Q: The target is a Sphingomonas peptidase inhibitor I78 family protein: MTTVATYGLTAAAMIAALAGCATTPPPREPAGPCRVDEAVRMRYVGTRFRLPMRDEMRYATDSRIARVIRPGDITTQDFREDRLNILVDDARRVEGLRCG

The starting antibody Fv, numbered sequentially along each chain, is: VH: QVQLQESGPGLVQPSQSLSITCTVSGFSLDDNFIHWVRQSPGKGLEWLGVIKLQGNTDYNAAFISRLSISKDNSKSQVFFKMNSLQTNDTAIYFCVRRGYFGDPPVYWGQGTLVTVSA VL: DVLMTQTPLSLPVSLGDQASISCRSSQTLLDDDGNNRLEWYLQKPGQSPKLLIYKASNRLSGVPDRFSGSGSGTDFTLKISRVEAADLGVYYCFQSLGIPLTFGGGTKLEIK

Modelled complex:
């Protein structure tokens, strides 16, 4: 009884404590509209582009989709309010962020 | 209409500096990169450098010690300066728009011949 | 620097022939999105280079479908299925994966 209750409470407390520490919900999927504020521009513009940053910037701008555009790329001429355009220069740095 | 026009000195003596102005129309320098490329019989096409949206530049390392690119967005002009010219710098010099969302996405000026001769 | 090697240097043809031009890069031209940062240009006499093919295989709008680009990584080919007089000039491959941006040495397409 004491041994079983001690292990049960200890295991339950440790599981509950770990569950409590790990109960951060997954980030909400961004749906738009895309918004790029100055804080986001200052964080990313001028930094070297790495592929994981595409999703980081998508979330930071509440964008449902993101595309990376390099100089000379042919892009669609449409406007999408839920799309982030990540402009990357010839040295693989983030040049700019634009919704559309 | 997108246009780029290079205006340069034509003839330059050895050890002198070269200055070329690229005047653009039909697009904004706030939204477009301007590259500089030269073409010579000995070296073919060589990329020299680029001036970017905010005025930052990237240069070809082979030219970085003697090359400077700047611009004045209000005048729609890009300025190319290269120091210490030698005869092997004789070439046609082009300014080239290569950027984002453009139609066409790449557009070359007609080029200006620079001859370096004593 | 990415070295771009073009062959042949000169390609004499008769009108109506197929032409094939090779370009090899010293390192892969695949970017992080899986696109080949390889372009083909045509320079006609007295003119500036004009873009034909981007991302190795995509024709720019207005470029005839007798032009086709292929290849990936380090080996690329431009083919012209039926050469016309308007196709004569010097063809250049070009990489935009990294600075310095670099061109191939050119291939002159000319009449026999």
């Amino acid at each position: 009884m004491t041994t079983v209750a001690t292990y049960g409470l200890t295991a339950a407390a440790m599981i509950a404590a770990l569950a409590g520490c790990a109960t951060t919900p997954p980030p909400r999927e961004p749906a738009g509209p895309c918004r790029v504020d100055e804080a986001v521009r200052m964080r990313y513009v001028g930094t070297r582009f790495r592929l994981p940053m595409r999703d980081e910037m998508r979330y930071a701008t509440d964008s449902r989709i993101a595309r990376v555009i390099r100089p000379g790329d042919i892009t669609t001429q449409d406007f999408r309010e839920d799309r982030l355009n990540i402009l990357v220069d010839d040295a693989r740095r983030v040049e700019g962020l634009r919704c559309g | 209409q997108v246009q780029l026009q290079e205006s340069g000195p034509g003839l330059v003596q050895p050890s002198q500096s070269l200055s070329i102005t690229c005047t653009v129309s039909g697009f904004s320098l706030d939204d477009n990169f301007i590259h500089w490329v030269r073409q010579s019989p000995g070296k073919g096409l060589e990329w020299l450098g680029v001036i970017k949206l905010q005025g930052n530049t990237d240069y070809n390392a082979a030219f970085i010690s003697r090359l400077s690119i700047s611009k004045d967005n209000s005048k729609s002009q890009v300025f190319f300066k290269m120091n210490s010219l030698q005869t092997n710098d004789t070439a046609i010099y082009f300014c080239v728009r290569r950027g984002y969302f453009g139609d066409p996405p790449v557009y070359w000026g007609q080029g200006t011949l620079v001859t370096v001769s004593a | 620097d990415v070295l771009m090697t073009q062959t042949p240097l000169s390609l004499p043809v008769s009108l109506g022939d197929q032409a094939s031009i090779s370009c090899r890069s010293s390192q892969t031209l695949l970017d992080d999105d899986g696109n080949n940062r390889l372009e083909w240009y045509l320079q006609k006499p007295g003119q500036s280079p004009k873009l034909l093919i981007y991302k190795a295989s995509n024709r720019l709008s207005g470029v005839p479908d007798r032009f086709s680009g292929s290849g990936s990584g380090t080996d690329f080919t431009l083919k012209i299925s039926r050469v016309e007089a308007a196709d004569l000039g010097v063809y250049y491959c070009f990489q935009s994966l990294g600075i310095p941006l670099t061109f191939g040495g050119g291939t002159k397409l000319e009449i026999k």

A: All structures and binding effects here are predicted, not measured.

Q: The first mutant takes heavy lysine 52 to arginine, heavy aspartate 58 to glutamate and light arginine 37 to aspartate. Heavy Lys52 pairs with target Asp89, heavy Asp58 lies near that acid, and light Arg37 pairs with target Asp73 beside Arg70. Would binding suffer?

A: Yes, predicted binding suffers badly. Heavy Arg52 pairs with target Asp90 instead, heavy Glu58 has no steady partner, and light Asp37 pairs with target Arg70. Hydrogen bonds to target Pro71 and Glu95 vanish, suggesting the new pairings shift the fit.

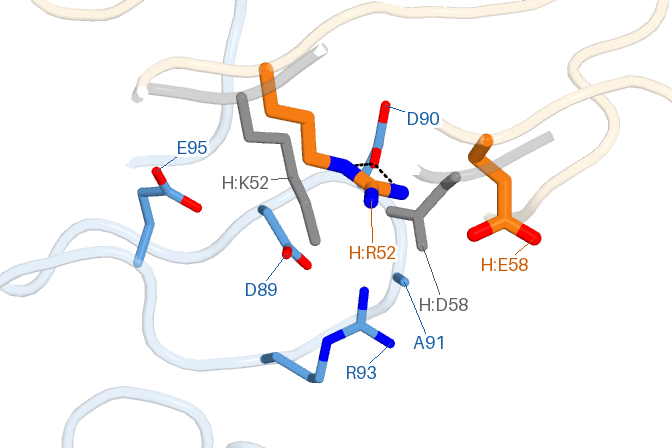
Heavy lysine 52 to arginine and aspartate 58 to glutamate near target Asp89 and Asp90, with old side chains gray, new ones orange and target residues blue. Dashes in these pictures mark polar contacts in a single prediction; some don't hold up in repeat predictions, and the text doesn't count them.

Q: Heavy Gln54 grazes target Glu95, while heavy Tyr100 lies against Ile69, Arg70, Pro71, Leu87 and Glu95 and hydrogen-bonds to Val88. With heavy glutamine 54 to tyrosine and tyrosine 100 to phenylalanine, is binding stronger or weaker?

A: Stronger, as modelled, so this becomes the parent sequence. Heavy Tyr54 rests against target Glu95. Heavy Phe100 loses the Val88 hydrogen bond, but its backbone gains one to target Thr75. This largely nonpolar patch may not need a hydroxyl, though either swap could supply the gain.

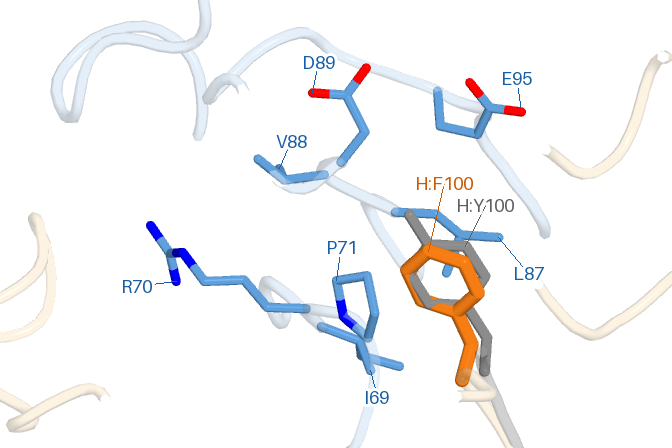
Heavy tyrosine 100 to phenylalanine among target Ile69, Pro71, Leu87 and Val88.

Q: Heavy Gly99 shares a backbone hydrogen bond with target Gly72, and light Leu101 touches Asp90. Give me a call on heavy glycine 99 to asparagine with light leucine 101 to arginine: keep, cut or indifferent?

A: Cut; computed binding worsens sharply. Light Arg101 gains a salt bridge to target Asp90, but the hydrogen bonds to Gly72 and Pro71 disappear. That close backbone approach may require glycine.

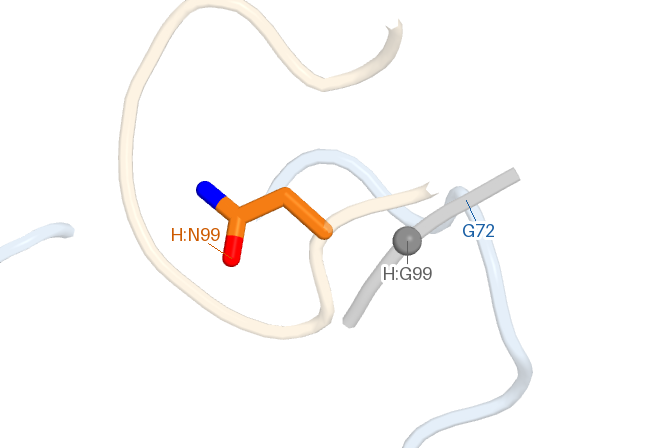
Heavy glycine 99 to asparagine beside target Gly72.

Q: Heavy Phe33 contacts target Pro71, Asp89 and Glu95; light Tyr54 meets Ile74, which light Leu60 grazes. Do heavy phenylalanine 33 to tryptophan, light tyrosine 54 to tryptophan and light leucine 60 to asparagine make a weaker binder?

A: Yes, much weaker in the prediction. Both tryptophans keep the old partners and light Asn60 loses only a faint touch, so the contacts don't explain the drop.

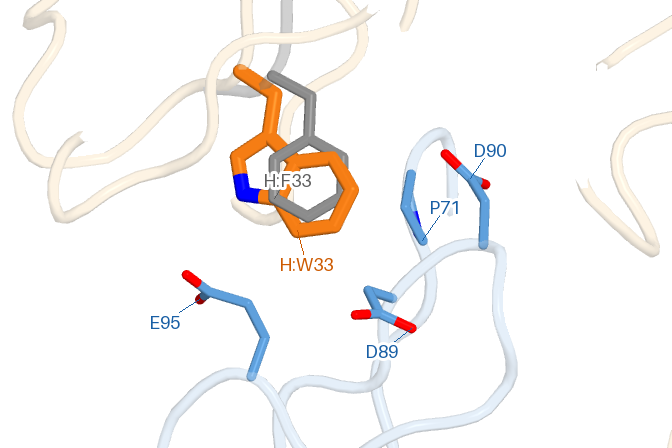
Heavy phenylalanine 33 to tryptophan near target Pro71, Asp89 and Glu95.

Q: Heavy Phe33 and Tyr54 both touch target Glu95, and light Leu97 touches Arg92. Do heavy phenylalanine 33 to histidine, heavy tyrosine 54 to phenylalanine and light leucine 97 to serine sacrifice strength?

A: No, predicted strength is about preserved, and the parent sequence stays. Heavy His33 hydrogen-bonds to target Glu95, heavy Phe54 keeps its contact, and light Ser97 makes a backbone hydrogen bond to Arg92. New polar bonds may offset lost packing.

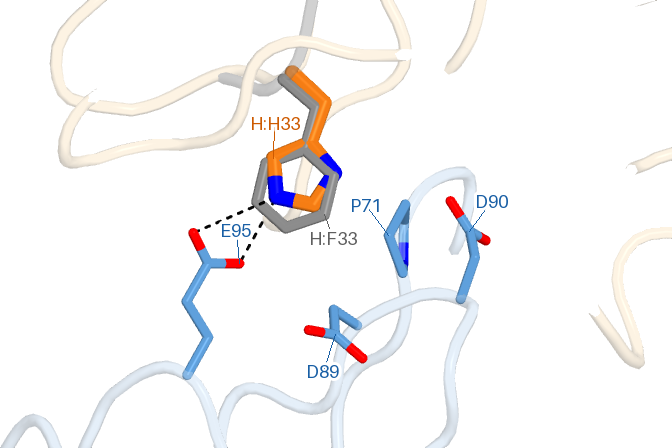
Heavy phenylalanine 33 to histidine near target Pro71, Asp89 and Glu95.

Q: Heavy Leu53 holds target Glu95, while heavy Phe100 and Phe101 cover Ile69 and Leu87. Should I prioritize heavy leucine 53 to lysine, phenylalanine 100 to methionine and phenylalanine 101 to glutamine?

A: No; expected binding falls steeply. This mutant cannot be placed reliably on the target, so its contacts are unknown. Removing both rings from the nonpolar patch is a plausible cause.

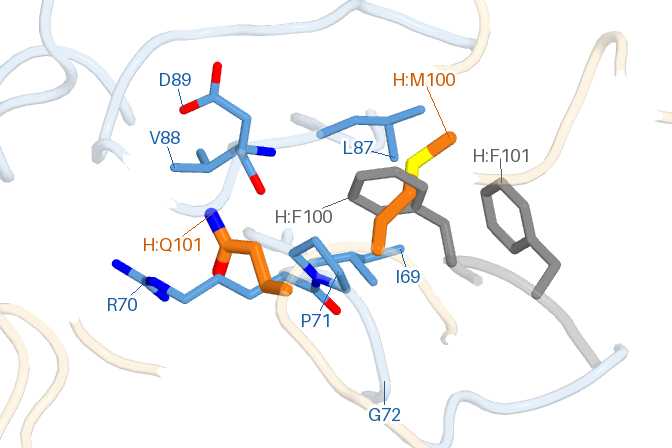
Heavy phenylalanine 100 to methionine and phenylalanine 101 to glutamine, overlaid on the parent's pose near target Ile69 and Leu87.

Q: Heavy Lys52 pairs with target Asp89, heavy Pro105 touches Gly72 and Ile74, and light Arg37 pairs with Asp73. Would binding suffer with heavy lysine 52 to arginine, heavy proline 105 to valine and light arginine 37 to threonine?

A: Yes, severely, as modelled. Heavy Arg52 bridges target Asp89 and Glu95, but heavy Val105 disengages and light Thr37 only brushes Arg70. Losses along target Gly72 to Ile74 probably outweigh the extra bridge.

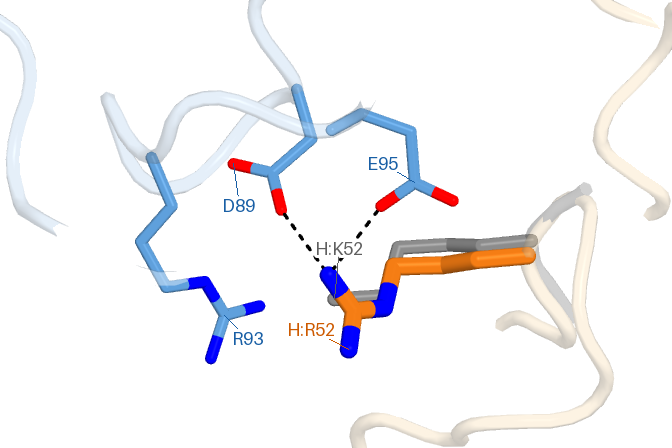
Heavy lysine 52 to arginine near target Asp89, Arg93 and Glu95.

Q: Heavy Arg98 hydrogen-bonds to target Pro71, heavy Pro105 meets Ile74, and light Leu101 meets Asp90. Stronger or weaker with heavy arginine 98 to lysine, heavy proline 105 to phenylalanine and light leucine 101 to isoleucine?

A: Weaker, by prediction. Heavy Lys98 trades that bond for a salt bridge to target Asp90, which light Ile101 scarcely reaches. Heavy Phe105 loses contact as valine does, suggesting proline's shape matters.

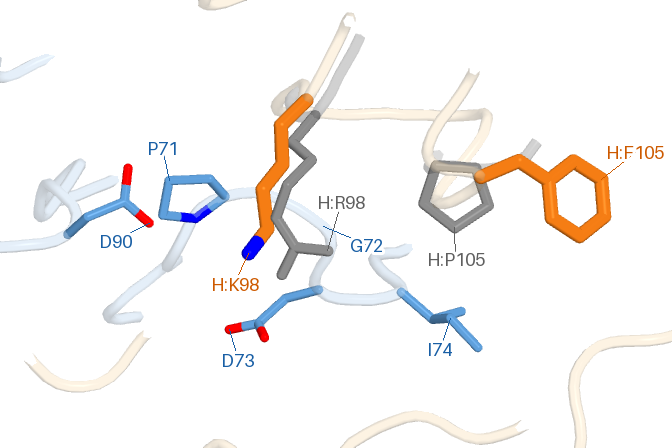
Heavy arginine 98 to lysine and proline 105 to phenylalanine near target Pro71, Ile74 and Asp90.

Q: Light Asp33 bridges target Arg54 and Arg70, and light Leu97 touches Arg92. Keep or cut light aspartate 33 to glutamate with leucine 97 to serine?

A: Indifferent; computed binding is about flat, so neither carries forward. Light Glu33 keeps target Arg70, loses Arg54 and touches Val68, while light Ser97 makes a backbone hydrogen bond to Arg92. These exchanges seem to cancel.

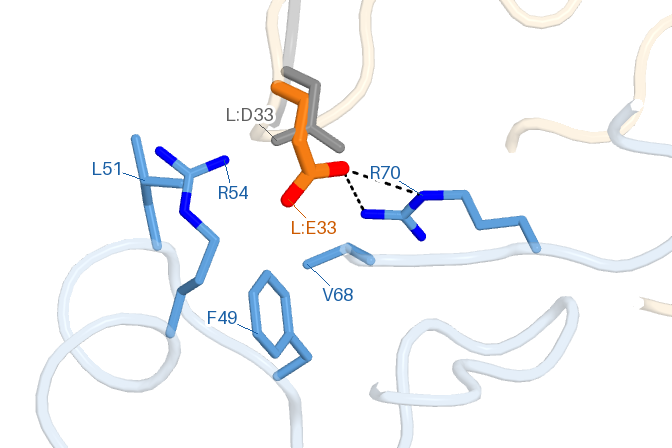
Light aspartate 33 to glutamate near target Arg54, Val68 and Arg70.

Q: Light Ile99 rests on target Asp90 and Ala91, beside light Leu97 on Arg92. Does light isoleucine 99 to leucine with leucine 97 to serine weaken the binder?

A: No, predicted binding is essentially unchanged, and the parent sequence stands. Light Leu99 keeps both partners, while light Ser97 makes only faint contact. Light Asp33 loses its salt bridges, perhaps offset by light Asp31 pairing with target Arg92.

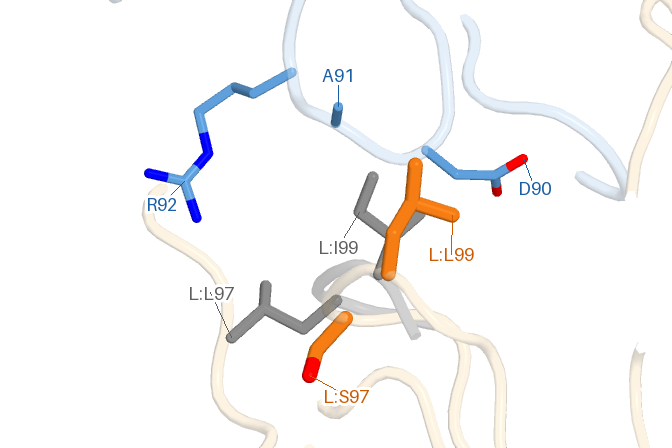
Light isoleucine 99 to leucine and leucine 97 to serine near target Asp90, Ala91 and Arg92.

Q: Heavy Phe33 and Arg98 both engage target Pro71, and heavy Gly102 grazes Gln77. Do heavy phenylalanine 33 to leucine, arginine 98 to proline and glycine 102 to serine sacrifice strength?

A: Yes, a great deal of modelled strength. Heavy Leu33 hardly reaches the target, heavy Ser102 has no steady partner, and heavy Pro98 touches Pro71 but cannot donate a hydrogen bond. Losing the ring and that bond likely contributes.

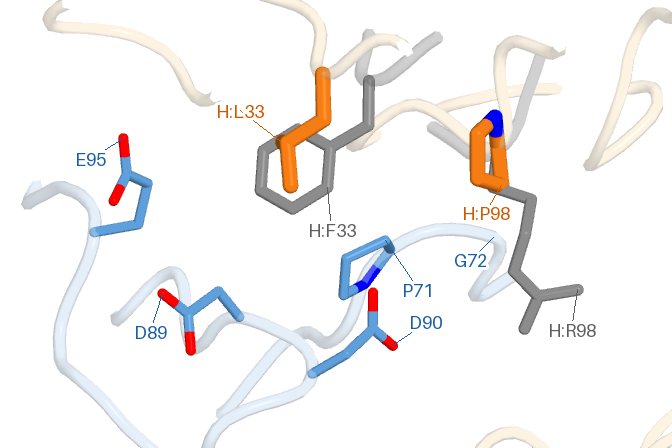
Heavy phenylalanine 33 to leucine and arginine 98 to proline near target Pro71 and Asp89.

Q: Light Leu101 sits against target Asp90, which light Gly98 brushes. Should I prioritize light glycine 98 to leucine with leucine 101 to proline?

A: No; predicted binding falls sharply. Neither new residue holds the target, and heavy Arg98 loses its bond to Pro71. The light loop may distort and disturb its heavy neighbour.

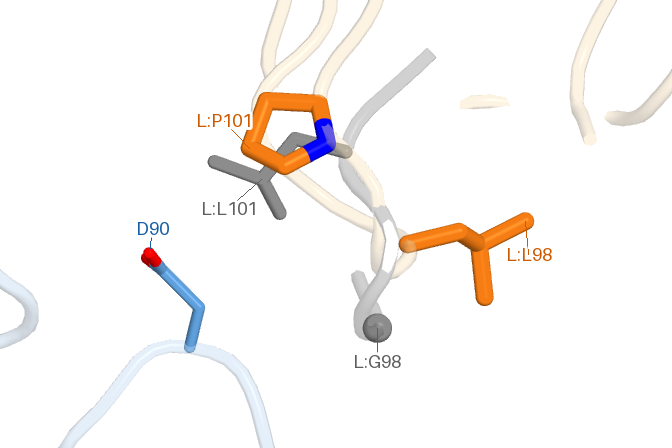
Light glycine 98 to leucine and leucine 101 to proline near target Asp90.

Q: Heavy Asp31 pairs with target Arg98, and heavy Lys52 with target Asp89. Would binding suffer with heavy aspartate 31 to serine and lysine 52 to isoleucine?

A: Yes, it is expected to suffer greatly. No dependable arrangement emerges to show contacts, but neither replacement can form a salt bridge, which may be why.

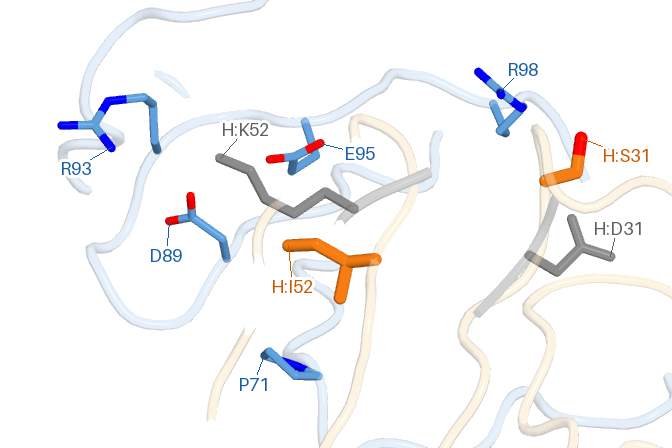
Heavy aspartate 31 to serine and lysine 52 to isoleucine near target Asp89, Glu95 and Arg98.

Q: Heavy Phe100 covers the target's nonpolar patch, light Leu30 has no steady contact, and light Gly98 brushes Asp90. Stronger or weaker with heavy phenylalanine 100 to tryptophan, light leucine 30 to phenylalanine and light glycine 98 to phenylalanine?

A: Weaker, as computed. Heavy Trp100 hydrogen-bonds to target Ile69 and reaches Glu95 but leaves Val88. Light Phe98 meets target Arg92, and light Phe30 stays free. These contacts offer no clear explanation.

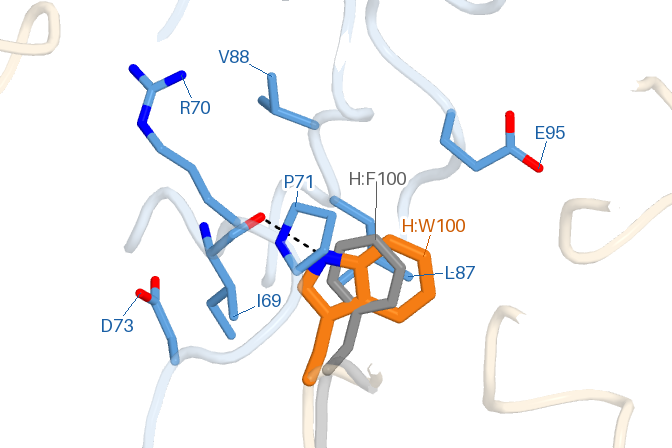
Heavy phenylalanine 100 to tryptophan among target Ile69, Pro71, Leu87 and Val88.

Q: Heavy Phe33 touches target Pro71, Asp89 and Glu95, heavy Asp103 lacks a steady partner, and light Asp32 pairs with Arg70. Your call on heavy phenylalanine 33 to histidine, heavy aspartate 103 to proline and light aspartate 32 to glutamate?

A: Keep; predicted binding improves, making this the parent sequence. Heavy His33 hydrogen-bonds to target Glu95, and heavy Pro103 meets Gln77. The longer light Glu32 keeps target Arg70 while reaching Arg92 and Phe49. Histidine also appears in an earlier neutral mutant, so the other swaps may matter more, but none is isolated.

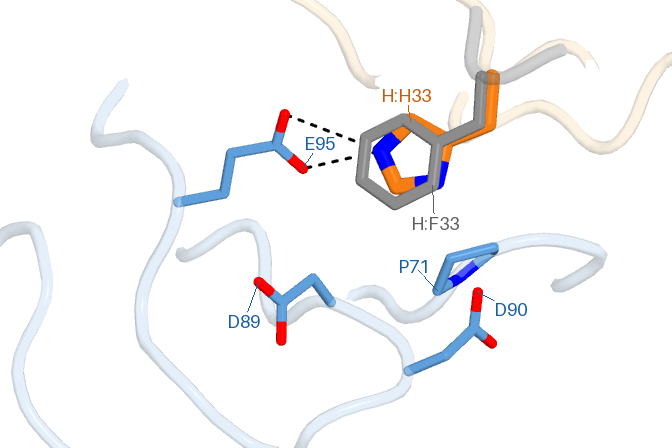
Heavy phenylalanine 33 to histidine beside target Asp89 and Glu95.

Q: Heavy Lys52 still pairs with target Asp89, and heavy Phe100 covers Ile69, Arg70, Pro71 and Leu87. Do heavy lysine 52 to histidine and phenylalanine 100 to asparagine weaken the binder?

A: Yes, it is predicted to be far weaker. Heavy His52 touches target Asp89 and Asp90 without a salt bridge, and heavy Asn100 retains only Ile69 from that patch. Lost charge and lost nonpolar surface probably both count.

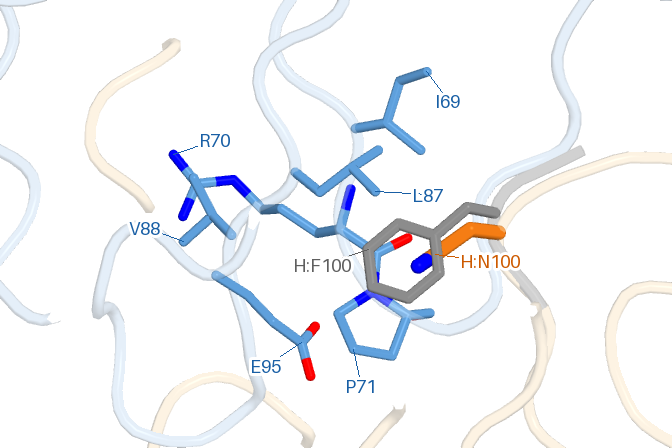
Heavy phenylalanine 100 to asparagine among target Ile69, Arg70, Pro71 and Leu87.

Q: Which design comes out best?

A: The one carrying heavy His33, Tyr54, Phe100 and Pro103 with light Glu32. It has a confidently modelled interface and is predicted to bind better than the start: VH: QVQLQESGPGLVQPSQSLSITCTVSGFSLDDNHIHWVRQSPGKGLEWLGVIKLYGNTDYNAAFISRLSISKDNSKSQVFFKMNSLQTNDTAIYFCVRRGFFGPPPVYWGQGTLVTVSA VL: DVLMTQTPLSLPVSLGDQASISCRSSQTLLDEDGNNRLEWYLQKPGQSPKLLIYKASNRLSGVPDRFSGSGSGTDFTLKISRVEAADLGVYYCFQSLGIPLTFGGGTKLEIK

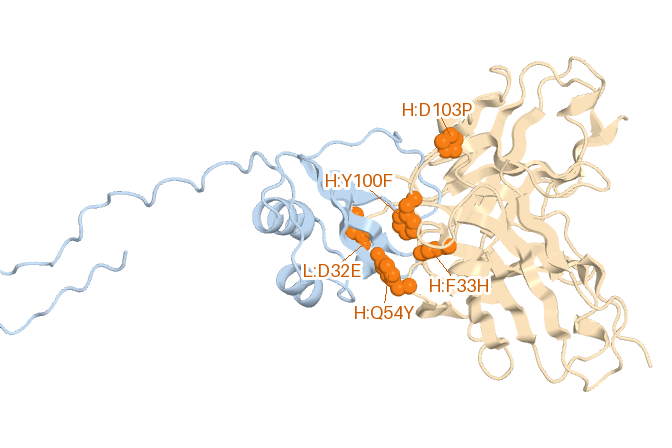
The final complex, with the target pale blue, the binder pale orange and side chains that differ from the start as orange spheres.

Q: What does this target want from a binder?

A: The predictions favor phenylalanines at heavy 100 and 101 over target Ile69 and Leu87, with heavy Arg98, Gly99 and Pro105 fitted along target Pro71 to Ile74. Around them they favor matched charges: heavy Lys52 for target Asp89, heavy Asp31 for target Arg98, light Arg37 for target Asp73, and acids at light 31 to 33 for target Arg54, Arg70 and Arg92. Target Glu95 suits histidine or phenylalanine at heavy 33 and a ring at heavy 54, while light 97 and 99 tolerate some change.

They disfavor mutants that replace heavy Lys52, Arg98, Gly99, Pro105 or light Leu101, or remove the ring at heavy 100, though grouped swaps leave individual blame uncertain. Avoid trading backbone hydrogen bonds or close packing for an extra salt bridge.